# Reading a charged groove: edits to a three-helix binder

The target is a DUF7344 domain-containing protein from Halalkalicoccus, and the binder is a 71-residue minibinder built from three helices. Everything below is computed: no laboratory measurement stands behind the structures or the outcomes, so each verdict on binding is a prediction.

Target sequence: MSIQTTPAEDVPTETVAEQPSISKDDLFHLLQNARRRAVLRYFAAHPGKEEFNMRAVAEAIAAWENETTVEQLSSDQRQRVYIALYQSHLPKLDDYGVIEYNQPRGLIVPTALTALFEPYLDEEFDAVPIDQRIAIPEDRSSLGSAVRSLLNR

Starting binder sequence: GMSPREMAIELMNKNLNEIGEEFGKEPYEEMKEVIDKILEKVENEEEFFEAFDEIMLLMPIYKKILEKERQ

Modelled complex:
């Protein structure tokens, strides 16, 4: 008979029972892609904002990827990121409930689940450039190995 | 209008055509073969957009290689 076991009930119940159901496997799956991390980081950088325009998010990410300003982005640089967010990354975040994505209107509302990602968004996770999926060839002779790497993935 | 898949195809073709216009037929054919091989393995729409992003990453790198070879 120990009334002093109350602390154990408080800790597990508060941290686990209150959170929506996203598994750690799913959380880390979503974190594997640099553009999904960049989207979540963009939300964290604008803490007072409850709704985001996906084109503005895409422009900010494109500027960061190309080490330039939104004003200096080319049409192609902007459109590449826009298409990827529109078709792949925002729908995936929506499927897992991390955002509410109104795709026809291009509106993003982050959910409470975004807070679970914040510990993993600091600079230790983002020390590597966003385009790590391909070995960067330096000449035409190394292009073949970069392509073979893409084809085996 | 245009669907996201159609936009992606148009963007890839635009960039491929720019390579041909600036660097000639042989670089155009080389990159087209690469793109065709990558897209040949695509089995669904998610894989298509992943391939699209990879291809769009590769083309500026390829252009830089071609520019370097001209020097």

The site poses a mixed chemical problem. Target residues R35, R36, R80, K92, R140 and R153 bring positive charge, while D76, D95, E138 and D139 bring negative charge. Between them lie nonpolar patches, with I83 and A84 in one area and L143, V147, L150 and L151 in another. A binder must cover the greasy parts without stranding the charges, and must put the right charge in the right place. The starting binder had no reliably modelled pose, so its contacts cannot be stated. Each trial below is compared with the template, the best design so far.

## Trial 1: E30L

E30 sits on the binder's helix 2, and the edit swapped its acid for a nonpolar leucine. Provided E30L is present, the binder's hold on the target is predicted to loosen. Neither version had a trustworthy pose, so the contacts cannot explain the result. The edit removed a negative charge, which may matter beside a target this rich in arginine, but that is only an inference. The template kept E30.

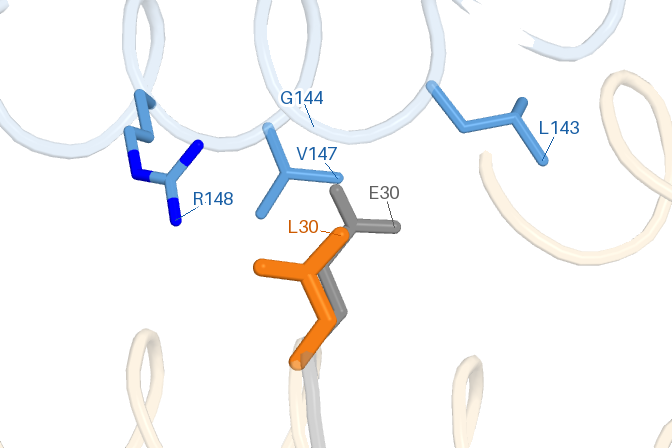
E30L near target residues L143, G144, V147 and R148, with the old side chain in gray, the new one in orange and the target's residues in blue; the old binder is laid onto the new pose. Only one of the repeated predictions is pictured each time, with dashes for its possible hydrogen bonds; only those that persist from model to model count as bonds in the text.

## Trial 2: I65W

I65 lies near the end of helix 3. Here a branched aliphatic side chain became a large aromatic one. Per the run, I65W appears to compromise binding. No dependable contacts were available before or after, so the cause stays open; tryptophan's extra bulk may have been hard to fit. The template kept I65.

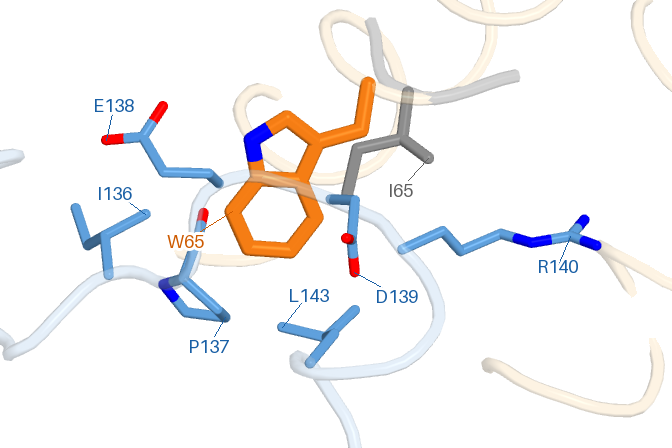
I65W near target residues I136, P137, E138, D139, R140 and L143.

## Trial 3: F49W

F49 is in the first half of helix 3. The edit exchanged one aromatic side chain for a bigger one. The predicted interaction between the target and the F49W variant suffers. Again, neither pose was reliable enough to give contacts, and the result has no structural explanation. It says only that more aromatic surface was not favored here. The template kept F49.

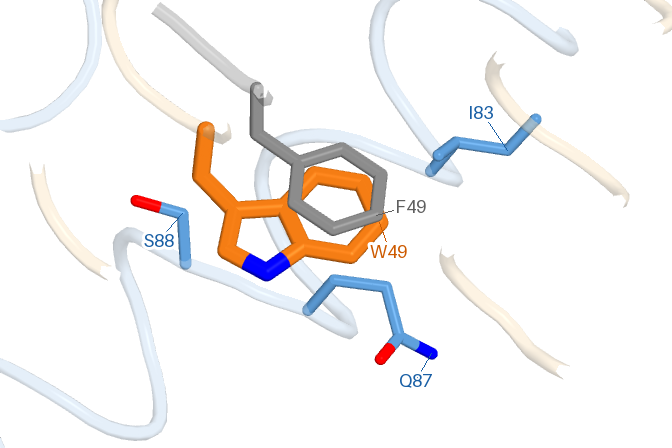
F49W near target residues I83, Q87 and S88.

## Trial 4: D53S/L57M

Both residues are on helix 3, one turn apart. D53S replaced an acid with a small neutral side chain, and L57M replaced one nonpolar side chain with another. Together, the model has them rendering the binder less sticky toward the target. With no firm pose on either side, the contacts are silent. Losing the charge at 53 is the more drastic chemical change, but the edits came as a pair and neither can be singled out. The template kept D53 and L57.

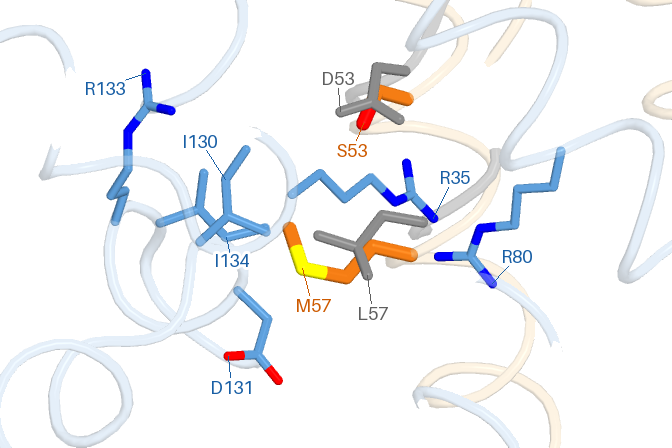
D53S and L57M near target residues R35, R80, I130, D131, R133 and I134.

## Trial 5: D53E

This edit returned to position 53 but kept the acid, lengthening the side chain by one carbon. On the matter of D53E, predicted binding improves. The pose also became confident. In it, E53 formed a salt bridge with target R35, hydrogen-bonded to N33 and H89, and lay against H89. An acid suits this basic, polar corner. The added length may have helped, though D53's earlier contacts are unknown, so the two cannot be compared directly. E53 was carried forward into a new template.

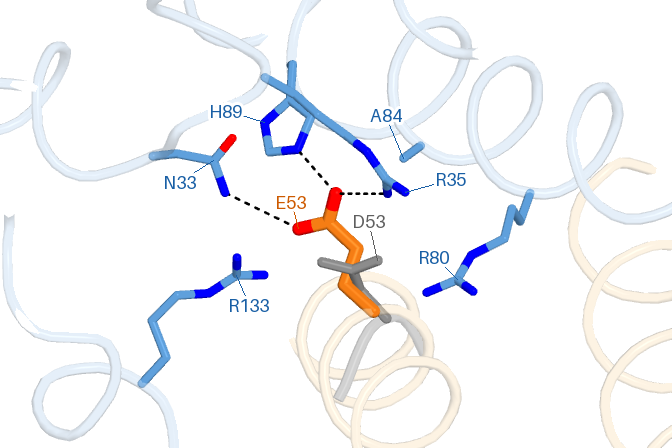
D53E near target residues N33, R35, R80, A84, H89 and R133.

## Trial 6: L11I

L11 sits on helix 1, where in the template it rested against target D76, Q79 and R80. Provided L11I is present, the binder's hold on the target is expected to loosen, and by a large margin. The variant lost its reliable pose, so I11 had no contacts to report. Isoleucine has the same number of carbons as leucine but branches closer to the backbone, so shape rather than greasiness is the likelier issue. The template kept L11.

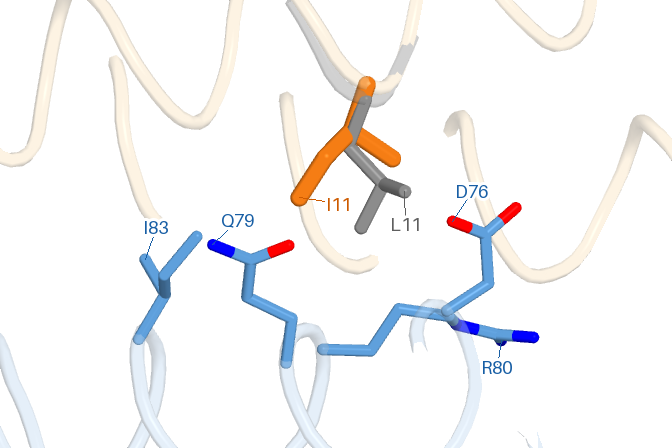
L11I near target residues D76, Q79, R80 and I83.

## Trial 7: F49H

In the template, F49 on helix 3 was in contact with target I83 and Q87. The edit put a smaller, more polar ring in its place. Per the run, F49H appears to compromise binding. No dependable contacts remained for H49. A plausible reason is that histidine is a poorer partner than phenylalanine for the nonpolar side chain of I83. The template kept F49.

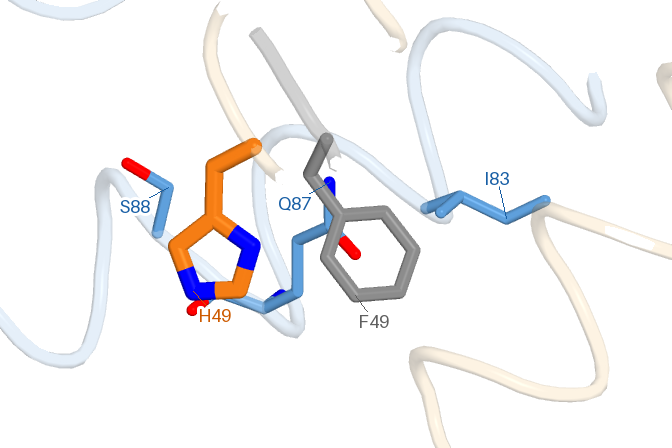
F49H near target residues I83, Q87 and S88.

## Trial 8: L11I/L57E

This trial paired the helix 1 edit L11I with L57E on helix 3. The predicted interaction between the target and the double variant suffers. L11 had been nestled against D76, Q79 and R80, while L57 had only glancing contact with R80, R133 and I134. Neither new side chain could be placed with confidence. L11I had already scored poorly alone, so it may account for much of this loss; what L57E contributed cannot be read from the pair. The template kept both leucines.

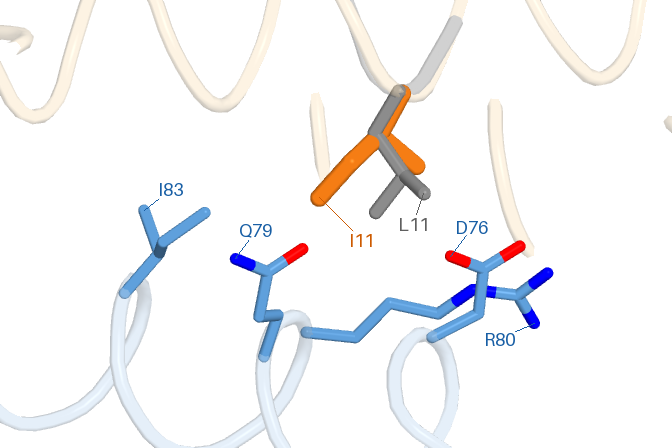
L11I, one of this trial's two edits, near target residues D76, Q79, R80 and I83.

## Trial 9: E46G/E69K

These edits fall near opposite ends of helix 3. E46G removed a side chain altogether, and E69K reversed a charge. In the model, the pair renders the binder far less sticky toward the target. Before, E46 made a salt bridge with target K92, and E69 both paired with R140 and lay against it. Afterward neither position had a reliable contact. The likely reason is lost charge pairing, with K69 now also positive like R140. How the damage divides between the two is unknown. The template kept both glutamates.

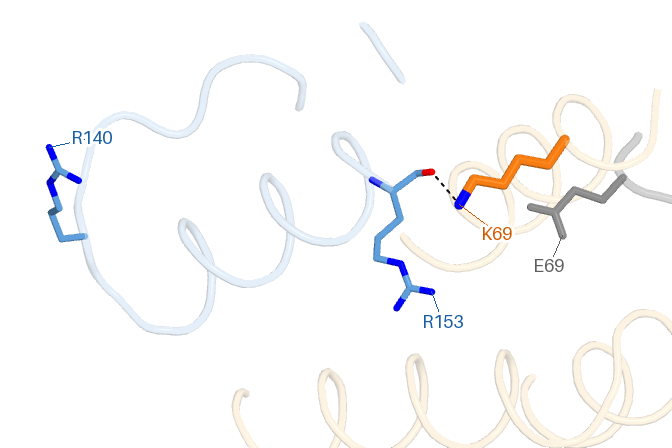
E69K, one of this trial's two edits, near target residues R140 and R153.

## Trial 10: F49L

Leucine at position 49 is nonpolar, like the phenylalanine it replaced, but smaller and without a ring. On the matter of F49L, predicted binding suffers. F49's contacts with target I83 and Q87 gave way to an unreliable pose. Since leucine is still greasy, polarity cannot be the reason; its shorter reach may be. The template kept F49.

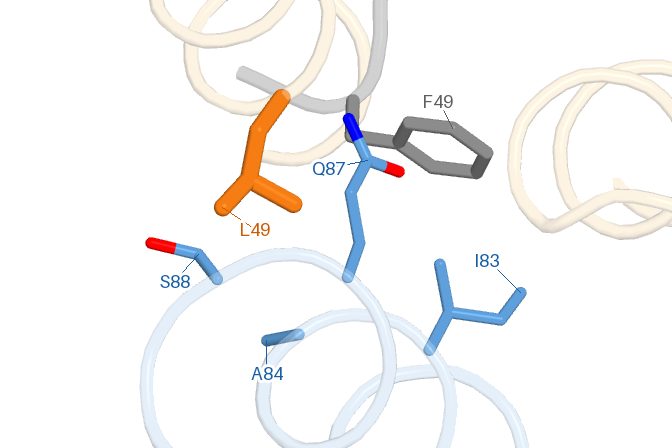
F49L near target residues I83, A84, Q87 and S88.

## Trial 11: F49M

Methionine is also nonpolar and ringless, but longer and more flexible than leucine. Provided F49M is present, the binder's hold on the target is predicted to stay about the same. M49 kept the contacts with I83 and Q87 and added one with S88, while binder E45 gained a hydrogen bond to Q87. The long side chain probably covers much the same patch as phenylalanine. With no clear gain, the edit was not carried forward, and the template kept F49.

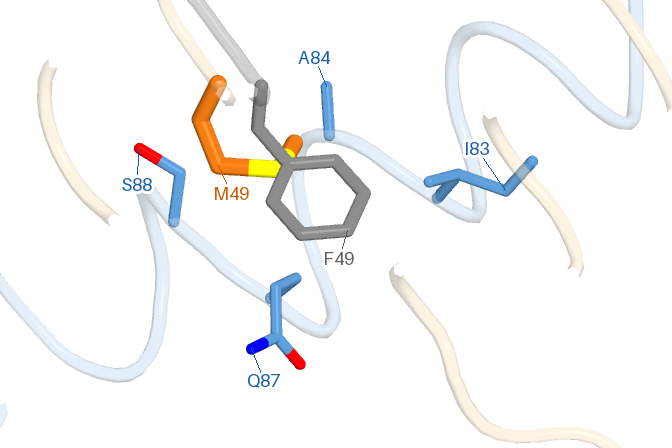
F49M near target residues I83, A84, Q87 and S88.

## Trial 12: F49N

Asparagine brought a short, polar amide to the same spot on helix 3. Per the run, F49N appears to compromise binding. The contacts with I83 and Q87 were replaced by a pose too uncertain to interpret. Asparagine could in principle hydrogen-bond with Q87, but it offers little nonpolar surface to I83, which is a likely reason for the loss. The template kept F49.

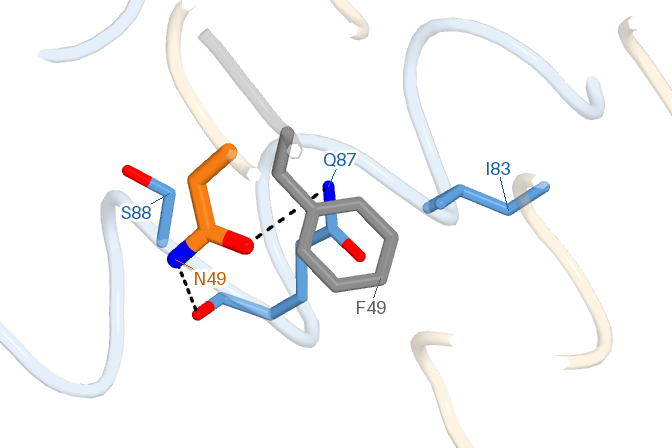
F49N near target residues I83, Q87 and S88.

## Trial 13: E53N

E53 was the acid that paired with target R35, hydrogen-bonded to N33 and H89, and lay against H89. The edit made it a shorter, neutral amide. The predicted interaction between the target and the E53N variant suffers badly. No confident contacts survived. Asparagine can still hydrogen-bond, but it has no charge with which to answer R35, and that is the probable weakness. The template kept E53.

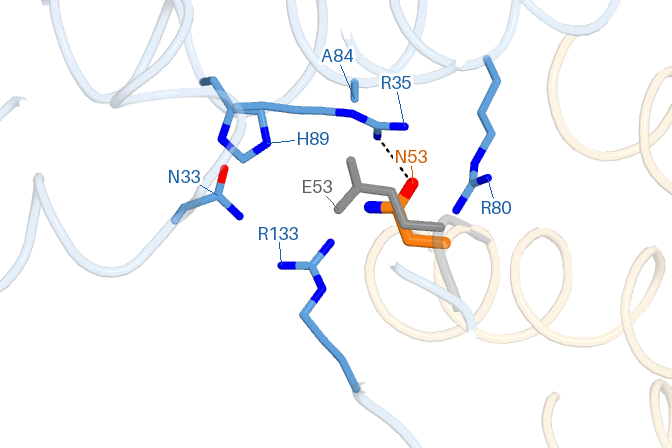
E53N near target residues N33, R35, R80, A84, H89 and R133.

## Trial 14: L11N

On helix 1, the edit turned nonpolar L11 into a polar amide. The model has L11N rendering the binder far less sticky toward the target. L11's contacts with D76, Q79 and R80 disappeared along with the reliable pose. Those neighbors are polar or charged, which might suggest that a polar side chain would do well. A likely reason it did not is that leucine covers the carbon-rich stretches of those side chains. The template kept L11.

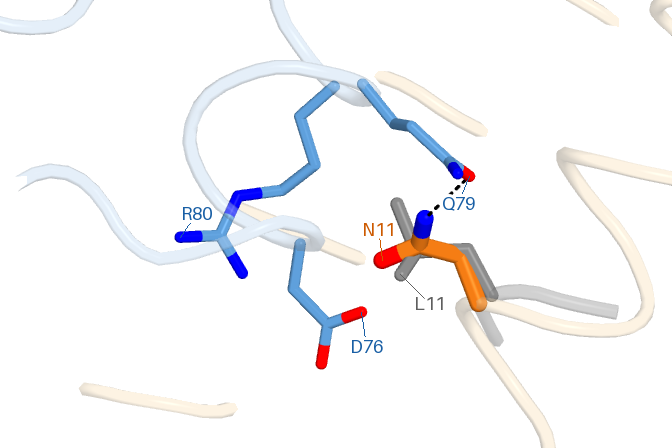
L11N near target residues D76, Q79 and R80.

## Trial 15: F52W

F52, on helix 3, touched only I83 in the template. The edit gave it a larger aromatic side chain. On the matter of F52W, predicted binding improves by a large margin. W52 kept I83 and reached R80 and A84 as well. Around it, N15 gained a hydrogen bond to R80 and M56 came to rest against R80. There were changes on helix 1 too: K14 lost its contact and salt bridge with D76, while E18 was no longer uncomfortably close to that same acid. The wider aromatic surface is the likely source of the gain. W52 was carried forward into a new template, alongside E53.

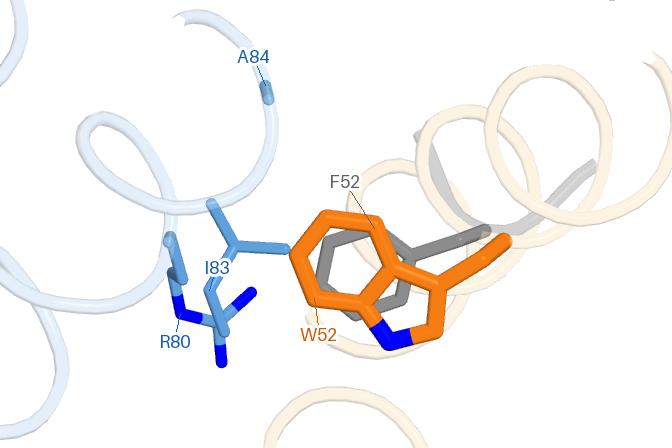
F52W near target residues R80, I83 and A84.

## Trial 16: P4L/V34M

P4L falls near the start of helix 1, and V34M on helix 2. Provided both are present, the binder's hold on the target is predicted to loosen greatly. Yet the contacts barely registered a change: position 4 still met Y86 and Q87, position 34 still met L143 and V147, and I38 even gained contact with V147. The contacts therefore do not explain the result, and the pair leaves open which edit was responsible. The template kept P4 and V34.

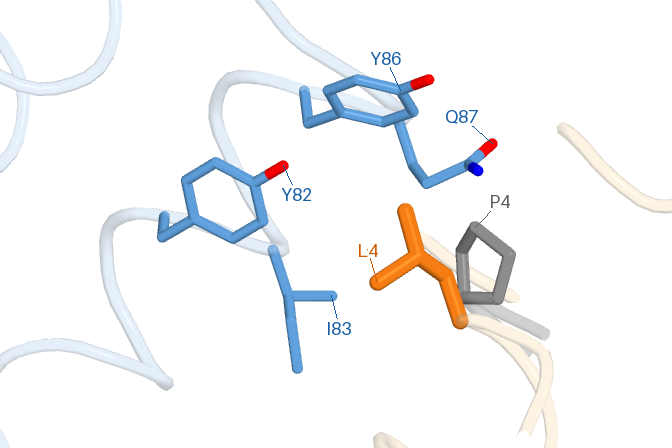
P4L, one of this trial's two edits, near target residues Y82, I83, Y86 and Q87.

## Trial 17: F49L

This edit had been tried before, but now W52 was one turn away. Per the run, F49L appears to compromise binding, this time severely. The variant had a confident pose, so the change can be followed: L49 met Q87 and S88 but lost I83, and the neighboring E50 lost its salt bridge with K92. Leucine's smaller size may explain the missing contact with I83. The template kept F49.

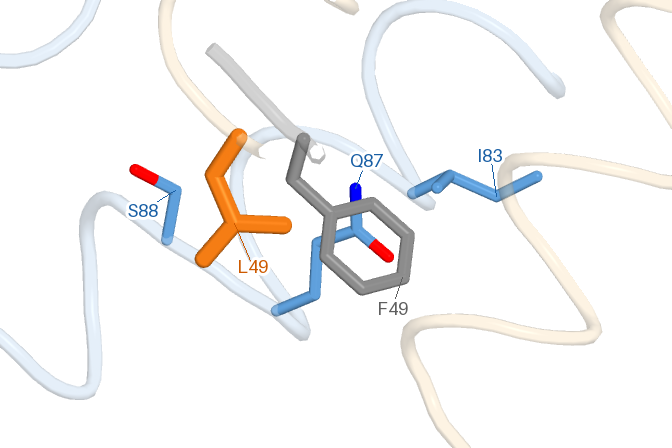
F49L, in the template carrying W52, near target residues I83, Q87 and S88.

## Trial 18: E53W

In this template, E53 paired with R35, hydrogen-bonded to H89, and lay against A84 and H89. The edit substituted a bulky, neutral aromatic. The predicted interaction between the target and the E53W variant suffers badly. W53 had no dependable contacts. Tryptophan could have met A84 and H89, but it cannot form a salt bridge with R35, which is the likeliest reason for the loss. The template kept E53.

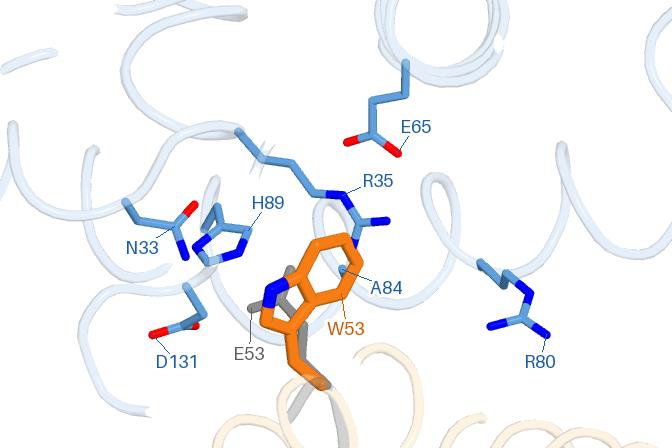
E53W near target residues N33, R35, E65, R80, A84, H89 and D131, with the variant laid onto the earlier design's pose.

## Trial 19: E53D/L57D

E53D shortened the acid at 53, restoring the starting residue, and L57D put a second acid one turn along helix 3. In the model, the pair renders the binder stickier toward the target. L57 had been set against target D131, a poor match for a nonpolar side chain. D57 instead formed salt bridges with R35 and R80. D53 paired with the same two arginines, hydrogen-bonded to N33 and H89, and lay against H89, while its backbone hydrogen-bonded to R80.

Elsewhere, K14 regained its salt bridge with D76, and E69 hydrogen-bonded to the backbone of R140. Against that, N15 lost hydrogen bonds to D76 and R80, P4 lost Y86, and E46 came close to the like-charged D95. Two acids facing two arginines is the likely advantage, though the edits were not tested apart. Both were carried forward.

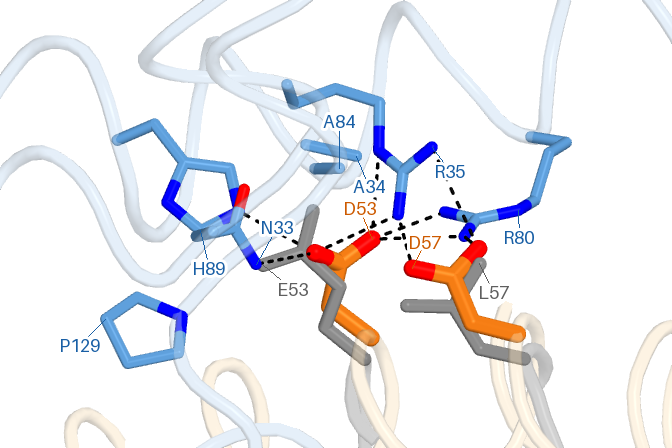
E53D and L57D near target residues N33, A34, R35, R80, A84, H89 and P129.

## The best design

The last template is the best design overall, and it is predicted to bind far better than the start. It differs from the start at only two positions, F52W and L57D, because position 53 went from aspartate to glutamate and back.

Final binder sequence: GMSPREMAIELMNKNLNEIGEEFGKEPYEEMKEVIDKILEKVENEEEFFEAWDEIMDLMPIYKKILEKERQ

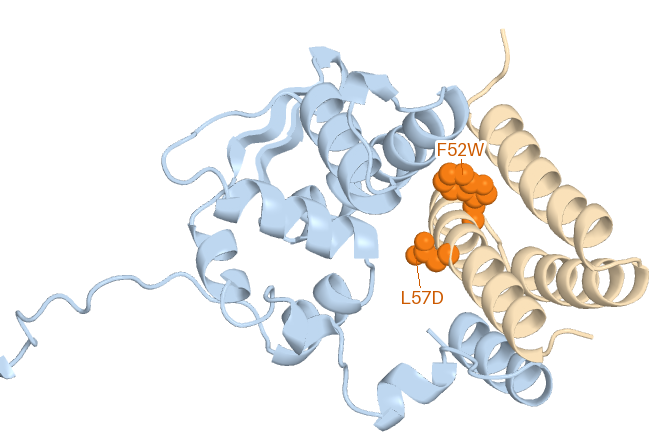
The whole final complex, with the target in pale blue, the binder in pale orange, and the side chains that differ from the start shown as orange spheres.

## What this target wants from a binder

The predictions favor an acid at position 53, facing R35 and its polar neighbors N33 and H89. Asparagine and tryptophan there each fared far worse, and serine did poorly in a pair. Aspartate and glutamate both served, and which is better may depend on the surroundings. An acid at 57 looks promising beside R35 and R80, but aspartate was favored only together with E53D, and glutamate was tried only alongside the unfavorable L11I.

Next to this charged cluster, position 52 favors a broad aromatic: tryptophan covered R80, I83 and A84. Position 49 wants a nonpolar side chain of the right size and shape for I83 and Q87. Phenylalanine and methionine were about equal, while leucine, histidine, asparagine and tryptophan were all less favored. Position 11 wants leucine against D76 and Q79; even isoleucine was not an acceptable stand-in.

At the far end of the site, E26, E30 and E69 all pair with R140 in the final model, so negative charge belongs there. Losing it at 30 was unfavorable, and reversing it at 69 was strongly so when combined with E46G. Nearby, V34 meets L143 and V147, and I65 meets P137 and D139. The predictions favor leaving both alone, along with P4, although P4 and V34 were only changed together.

What to avoid, then, is neutralizing the acids that face arginines, putting polar groups where I83 needs cover, and assuming that any greasy side chain can replace another. Contacts are a guide rather than a guarantee: one pair of edits kept its contacts and was still predicted to bind far worse.